# Design review: a minibinder against cold shock-like protein CspA

The starting design was a 77-residue minibinder of three helices, set against the β-strands and neighbouring loops of cold shock-like protein CspA from Pseudomonadota.

Target sequence: MYALGIVKWFNNAKGFGFIQPDDGGPDVFAHFSAIQMEGFRTLKPGGRVRFELTQGDKGAQAQNIEPITDSSAAPAPQPEPVSEAVA

Starting binder sequence: SAYEGYVAYYAGFSIAELKRILRILISFRRKVVRDYKAGEYNGIYGVDLSAEDLIEMYTDLSIKIAAARKVLKEKAQ

Here is the predicted structure of the unmutated complex.
């Protein structure tokens, strides 16, 4: 089953973030590997996304996340290379 | 710096969008603080998170909020 939502927060260095579903359900975990895009996989805070809602061991997770560009597109994010290799 | 990158990123957003983003970020940071103080990292996040993860989330949220506020202030002037 899939849904629409708004990105609450996404951290490029950690490779994960959270989506607020439009229907007002609980926040959904979003791993960078689930993002369907070319190049560096990231999500803009406040950005609109379409995703498949799945149930993971610890709660809801998003799969096949697709950013939605409904209006004049803001420029794609230009993340800096991650400097942290160990932590 | 991450702050400067977020400022540049947010510069492309409208005042209305920035206000909405700020509301979302501030609300989420408040939740992270509450969960950290309670010691609860259960399934409400959909993933196992450590105390260090919550601290790093709080830090990143704070930088983003500061950047969005700076841009909003500049646009509202």
């Amino acid at each position: 089953m899939y849904a629409l939502g708004i990105v609450k927060w996404f951290n490029n260095a950690k490779g994960f973030g959270f989506i607020q579903p439009d229907d007002g359900g609980p926040d959904v975990f979003a791993h960078f590997s689930a993002i369907q895009m070319e190049g560096f996989r990231t999500l803009k805070p406040g950005g609109r996304v379409r995703f498949e809602l799945t149930q993971g061991d610890k709660g809801a997770q998003a799969q096949n996340i697709e950013p939605i560009t409904d209006s004049s597109a803001a420029p794609a994010p230009q993340p800096e290379p991650v400097s942290e290799a160990v932590a | 710096s991450a702050y400067e990158g977020y400022v540049a990123y947010y510069a492309g957003f409208s005042i209305a969008e920035l206000k909405r983003i700020l509301r979302i970020l501030i609300s989420f940071r408040r939740k992270v603080v509450r969960d950290y103080k309670a010691g609860e990292y259960n399934g409400i996040y959909g993933v196992d998170l450590s105390a260090e993860d919550l601290i790093e989330m709080y830090t990143d949220l704070s930088i983003k909020i500061a950047a969005a506020r700076k841009v909003l202030k500049e646009k509202a002037q």

Every structure and binding effect described here was predicted by computation, not measured.

The binder's helix 3 covered target W9 with M57, D60 and L61, while its D53 and E56 formed salt bridges with target K14. From the preceding loop, binder Y45, V47 and L49 rested on target F18, F29 and F16, respectively. Helix 2 met target K8 through I24 and F28, and helix 1 reached target P45 through Y9. Each variant was made from the running best, initially this design, and compared with it. All mutations were in the binder.

## 1. Y45→A

Binder Y45, in the loop between helices 2 and 3, lay against target F18. Predicted binding with Y45→A held, and the starting design remained the running best.

Alanine still touched target F18, but the binder shifted. Its Y10, F13 and I21 found target P45 and G46, while its Y9 left P45 and its loop lost some contact with target K58 and Q61. These changes may have cancelled out.

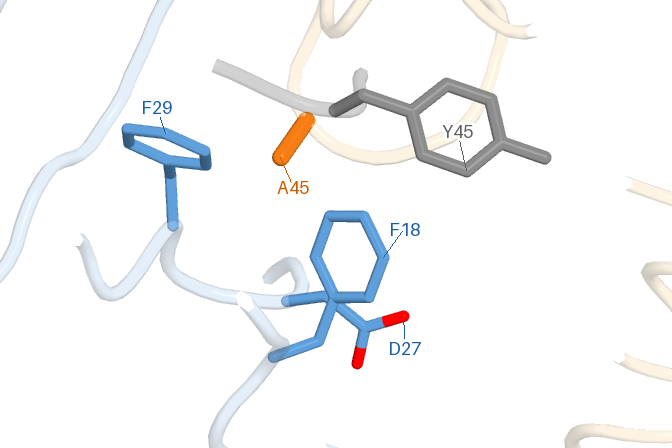
Y45→A beside target F18, D27 and F29, with the old side chain in gray, the new one in orange and target residues in blue. These views use one predicted model apiece and draw its polar contacts as dashes; the text follows the consensus of the predictions, so the two can differ.

## 2. D53→A

Binder D53, on helix 3, formed a salt bridge with target K14. The prediction for D53→A amounted to a large setback, and the mutation was dropped.

The variant could not be placed reliably on the target. A side chain as short as alanine probably gave up the contact with the lysine and supplied nothing in its place.

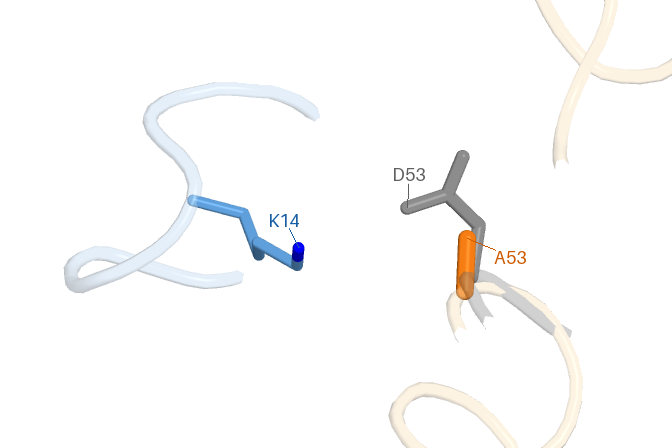
D53→A near target K14, with the variant laid onto the earlier design's pose.

## 3. K64→Y

Binder K64, further along helix 3, made a hydrogen bond to the backbone of target F10. The outcome of K64→Y was a large gain in predicted binding, and this variant became the running best.

Tyrosine traded that bond for packing against target W9 and P45. The binder shifted, bringing its Y6 and Y10 to target P45 and its R20 to target I6, although some contacts lapsed, including that of binder F28 with target W9. Aromatic rings pack well on tryptophan and proline, so tyrosine probably suited this patch better than a flexible, charged lysine.

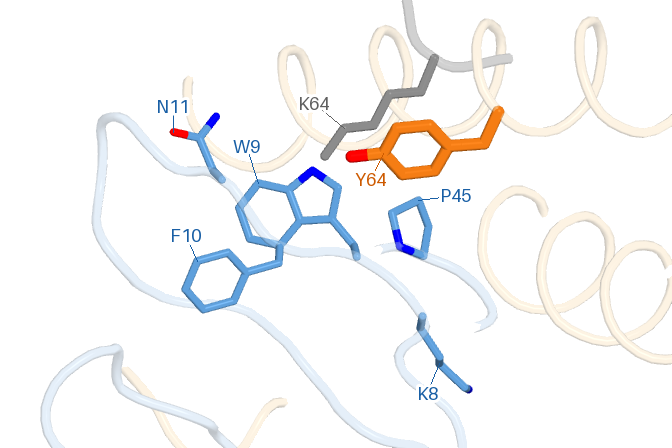
K64→Y among target K8, W9, F10, N11 and P45.

## 4. L49→E and D60→I

Binder L49 sat in the loop against target F16 and F18, while D60 on helix 3 leaned on target W9 and hydrogen-bonded to it. For L49→E with D60→I, the computed consequence was much weaker binding, and neither was kept.

No dependable pose emerged. Placing a charge against two phenylalanines could have been costly, as could removing the tryptophan's hydrogen-bond partner, but the variant did not separate these effects.

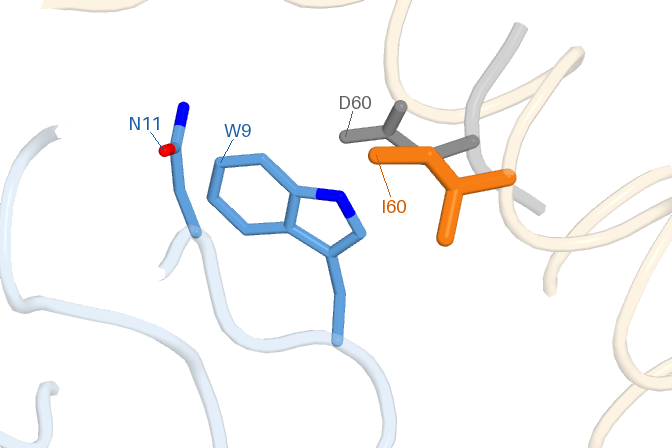
D60→I beside target W9 and N11.

## 5. L49→D and Y64→W

Binder L49 covered target F16 and F18, and binder Y64 lay on target W9 and P45. Modelled binding with L49→D and Y64→W worsened sharply, so the running best stood.

The binder's position was again uncertain. This variant and the previous one both put an acid at position 49, which suggested that the aromatic patch tolerated charge poorly. The bulkier tryptophan at 64 may also have contributed.

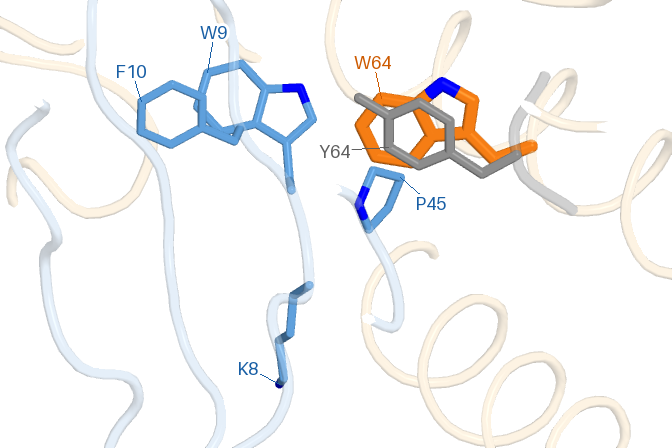
Y64→W near target K8, W9, F10 and P45, with the variant laid onto the earlier design's pose.

## 6. Y45→A

Binder Y45 still rested on target F18, now in a design carrying Y64. In summary, Y45→A was a predicted improvement, and it joined the running best.

Alanine touched both F18 and F29 of the target, and neighbouring binder I44 gained contact with F18. The smaller side chain probably let the loop settle onto the rings. The same mutation had been neutral in variant 1, so its value appeared to depend on Y64 and the accompanying pose.

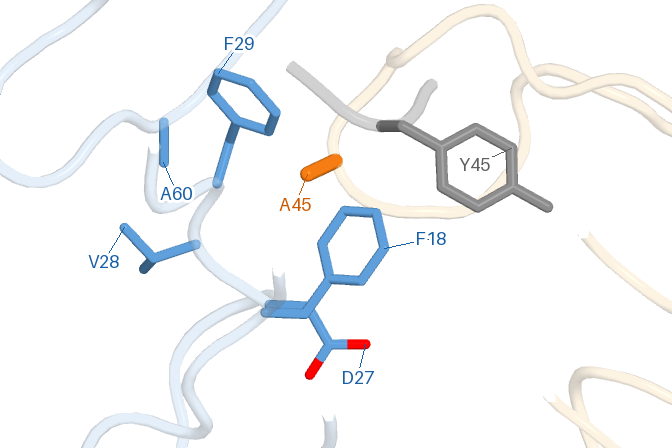
Y45→A with target F18, D27, V28, F29 and A60.

## 7. A16→L and I24→R

On binder helix 2, A16 had no lasting contact with the target, whereas I24 nestled against target I6, K8 and Q20. The outcome of A16→L with I24→R was a loss of predicted binding, and both were set aside.

Leucine also stayed clear of the target. Arginine kept target I6 and Q20 and hydrogen-bonded to the latter, but lost K8, and binder F13 left target G46. Its place at the interface made arginine the likelier cause, though this pair alone could not establish that.

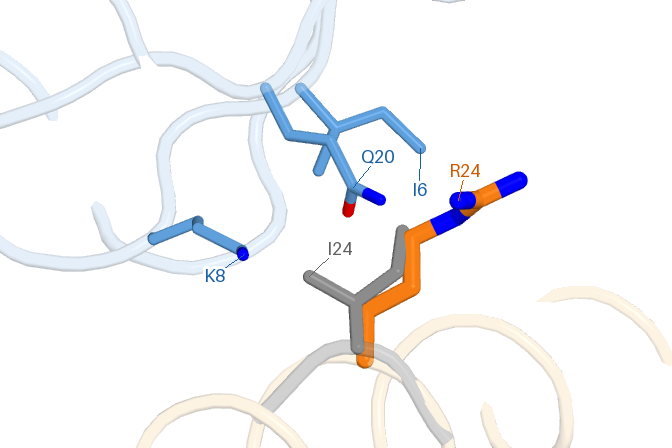
I24→R beside target I6, K8 and Q20.

## 8. Y6→L and D60→L

Binder Y6, on helix 1, touched target P45, and binder D60 packed against and hydrogen-bonded to target W9. With Y6→L and D60→L, the expected consequence was weaker binding, and neither was carried forward.

Both leucines retained the packing, but the hydrogen bond to target W9 disappeared, as did those from binder Y9 to target G47 and binder E56 to target N11. New contacts, including a bond from binder Y64 to the target F10 backbone, apparently did not compensate. Neither mutation could be blamed alone.

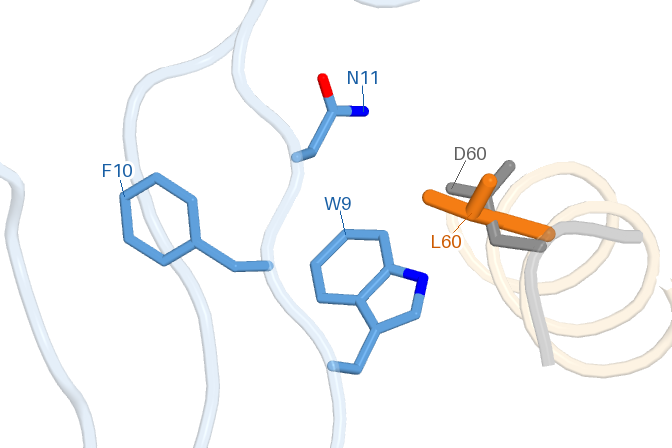
D60→L next to target W9, F10 and N11.

## 9. R20→L and D60→V

Binder R20, on helix 2, lay along target I6 and formed a salt bridge with target D22, while binder D60 bonded to target W9. Computed binding with R20→L and D60→V worsened greatly, and the pair was rejected.

The replacements still touched target I6 and W9, but neither could make the original polar interaction. Binder E56 also lost its salt bridge to target K14, and binder Y9 its bond to target G47. The combined loss of polar contacts was a plausible cause.

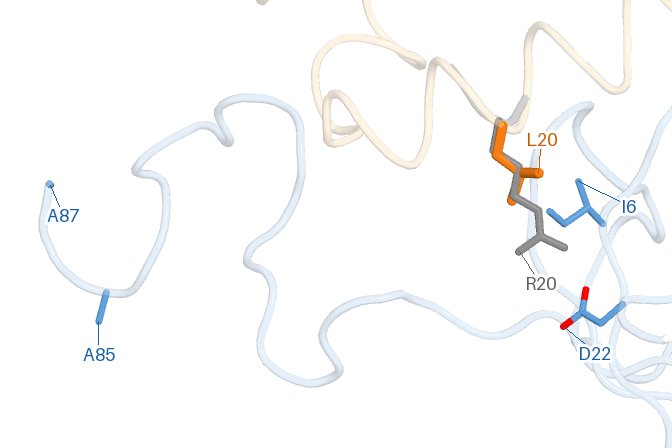
R20→L with target I6, D22, A85 and A87.

## 10. L49→W

Binder L49 rested on target F16 and F18. The prediction for L49→W was a large setback, so leucine stayed.

Tryptophan reached both rings, but binder F28 and V47 came away from target F18, and binder A45 from target F29. The large indole probably crowded its neighbours off the surface, suggesting that size mattered here as well as hydrophobicity.

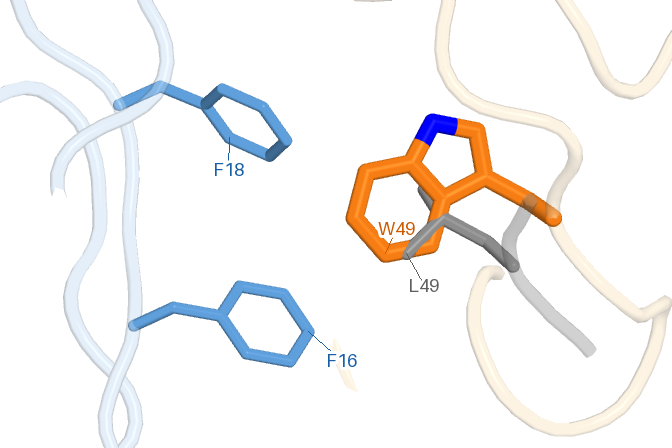
L49→W against target F16 and F18.

## 11. G12→S

Binder G12, at the end of helix 1, only grazed target A74. The outcome of G12→S was no real change in predicted binding, and glycine was retained.

Serine made no persistent contact with the target, so its hydroxyl presumably had little to contribute at this edge of the interface.

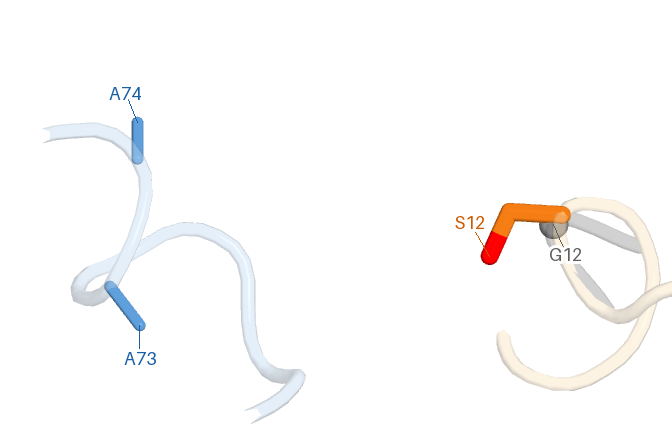
G12→S near target A73 and A74.

## 12. G12→I

Binder G12, with its faint contact to target A74, was next replaced by a branched hydrophobic residue. As for G12→I, modelled binding held, and the running best was unchanged.

Isoleucine found no stable partner either, and binder F13 lost contact with target G46 at no evident cost. Position 12 seemed largely indifferent to the side chains tried.

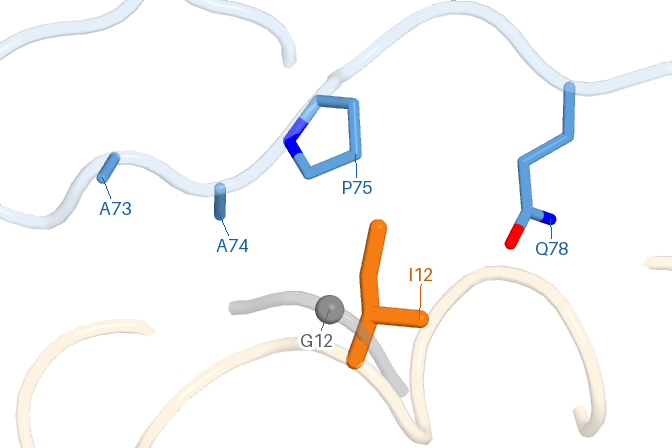
G12→I near target A73, A74, P75 and Q78.

## 13. D53→M

Binder D53 was still paired with the charge of target K14. Predicted binding with D53→M held, and aspartate remained in the running best.

Methionine packed against target W9, K14 and F16, while the salt bridges from binder positions 53 and 56 both vanished. The new packing probably offset that loss. Set beside the alanine of variant 2, this suggested that position 53 needed to engage the target, whether by charge or by nonpolar reach.

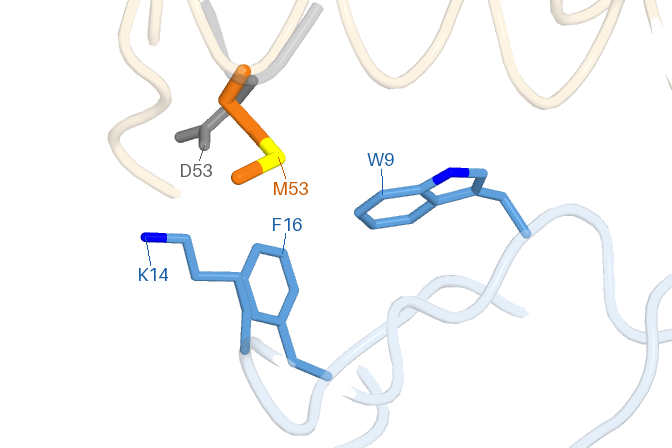
D53→M among target W9, K14 and F16.

## 14. L25→D and Y64→F

Binder L25, on helix 2, touched target K8, and binder Y64 covered target W9 and P45. Taken together, L25→D and Y64→F were a large computed setback, and both were discarded.

No trustworthy pose was available to interpret. Although aspartate can pair with lysine, partly burying its charge in place of leucine may have been costly. A contribution from the missing tyrosine hydroxyl could not be excluded.

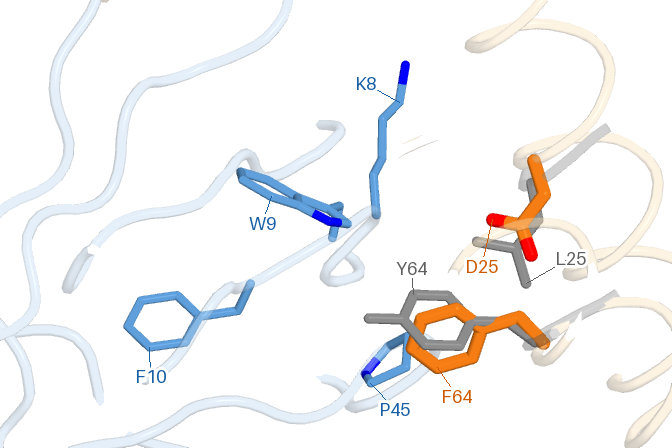
Y64→F and L25→D near target K8, W9, F10 and P45, with the variant laid onto the earlier design's pose.

## 15. F28→A and I44→M

Binder F28, on helix 2, spanned target K8 and F18, and I44 in the binder's loop also touched F18. The outcome of F28→A with I44→M was a large loss of predicted binding, and neither was kept.

Alanine reached only target K8. Methionine kept target F18 and added D27, and helix 3 gained contacts with target K14 and N11. Removing the phenyl ring from the target's aromatic patch seemed the likelier cause, although it was not tested alone.

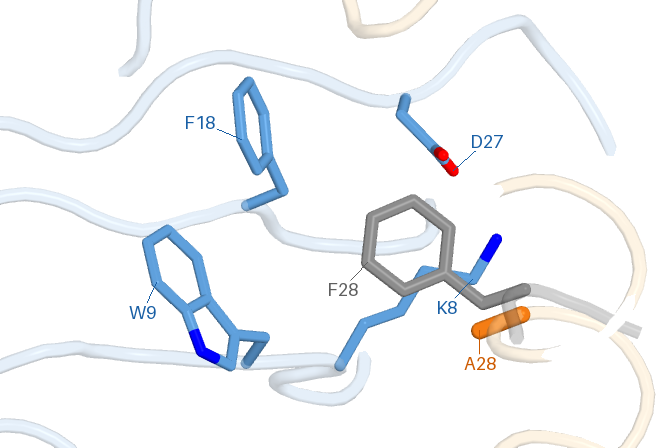
F28→A with target K8, W9, F18 and D27.

## 16. L25→F and Y58→A

Binder L25 lay against target K8, while Y58 on helix 3 had no consistent contact with the target. For L25→F with Y58→A, the predicted consequence was stronger binding, and both entered the running best.

Phenylalanine kept target K8 and extended to P45 and G46, while A58 remained out of contact. Binder I44 gained target D27, and binder Y9 lost its bond to target G47. The ring's broader coverage offered a plausible explanation, but an indirect effect of Y58→A on the binder's shape remained possible.

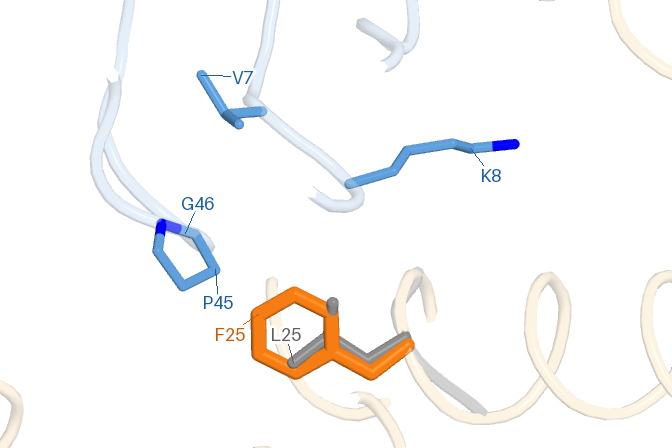
L25→F beside target V7, K8, P45 and G46, with the old binder laid onto the new pose.

## 17. I24→N and I44→F

Binder I24 contacted target I6, K8 and Q20, and binder I44 contacted target F18 and D27. Modelled binding with I24→N and I44→F worsened, so both isoleucines stayed.

Asparagine merely brushed target I6. Phenylalanine kept target F18 but not D27, and binder V47 lost its hold on F18. Reduced nonpolar packing at 24, crowding in the loop, or both could have accounted for the result.

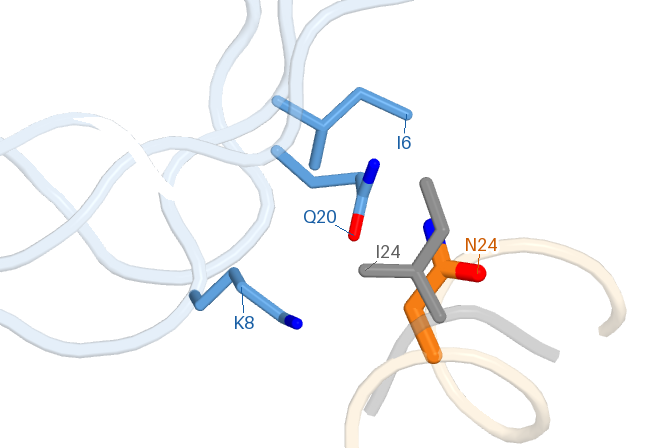
I24→N beside target I6, K8 and Q20.

## 18. I24→R

Binder I24, seated against target I6, K8 and Q20, was now mutated alone. The prediction for I24→R was a setback, and the running best stood.

As in variant 7, arginine touched target I6 and hydrogen-bonded to Q20 but lost K8. Binder I44 also left target D27, and binder A45 left target F29. A long, positive side chain beside a lysine probably fitted less well than compact isoleucine, despite the added bond.

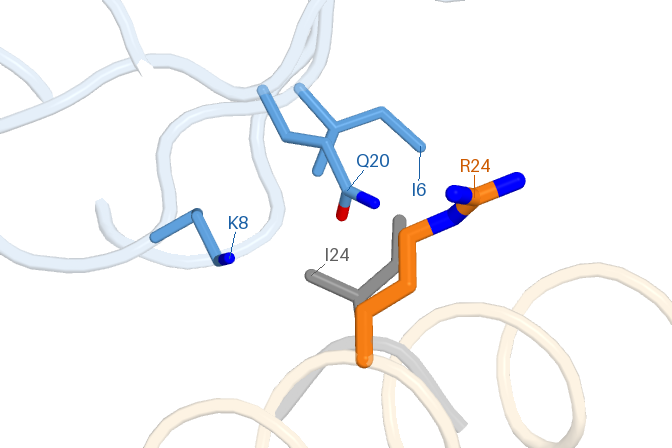
I24→R with target I6, K8 and Q20.

## 19. A45→Y and Y64→F

Binder A45 touched target F18 and F29, and binder Y64 rested on target W9 and P45. The outcome of A45→Y with Y64→F was a loss of computed binding, and neither was adopted.

Phenylalanine preserved the packing at 64. The restored Y45 reached only target F18, and binder I44 came away from target F18 and D27. This mirrored variant 6 and pointed to bulk at 45, though the role of the hydroxyl at 64 remained unresolved.

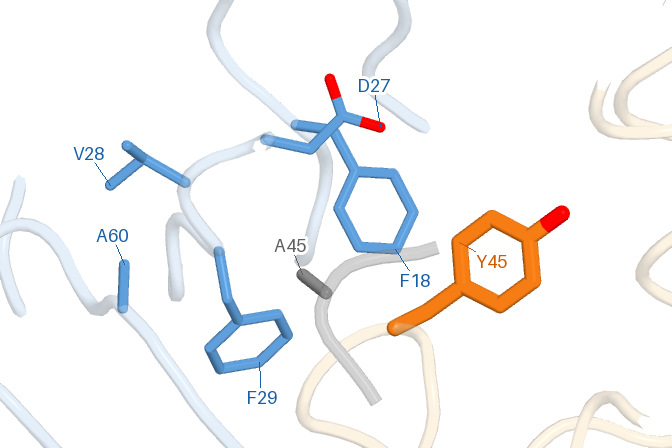
A45→Y with target F18, D27, V28, F29 and A60.

## The resulting design

The best design overall was variant 16, which carried L25→F, Y45→A, Y58→A and K64→Y. It was predicted to bind far better than the starting design, with a confidently modelled interface.

Final binder sequence: SAYEGYVAYYAGFSIAELKRILRIFISFRRKVVRDYKAGEYNGIAGVDLSAEDLIEMATDLSIYIAAARKVLKEKAQ

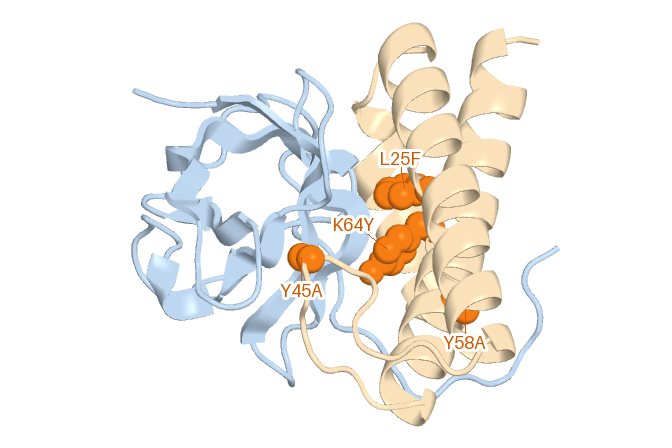
The whole final complex, with the target in pale blue, the binder in pale orange and the side chains that differ from the start as orange spheres.

## What this target wants from a binder

The predictions favored close nonpolar coverage of target W9, F16, F18 and F29, extended toward P45. The clearest single gain came from tyrosine at binder position 64, spanning target W9 and P45. On helix 2, the favored side chains were a compact, hydrophobic I24 against target I6, K8 and Q20, and aromatic rings at 25 and 28, although the evidence for both rings came from paired mutations. The binder's loop fared best with a small residue at 45, once Y64 was present, among the medium-sized aliphatic I44, V47 and L49. Binder M57 also covered target W9 and F18, but like V47 it was never varied.

Around this core, the predictions favored keeping binder D60 as a hydrogen-bond partner for target W9, though its hydrophobic replacements were only tested in pairs. Binder position 53 needed a side chain that reached target K14, with aspartate and methionine serving about equally. Position 12 offered no gain.

The changes to avoid, by the same predictions, were bulky rings at binder positions 45 and 49, arginine at 24 and alanine at 53. Paired mutations also counted against acids at 25 or 49, asparagine at 24, alanine at 28, and removing the polar contacts of 20 and 60 together.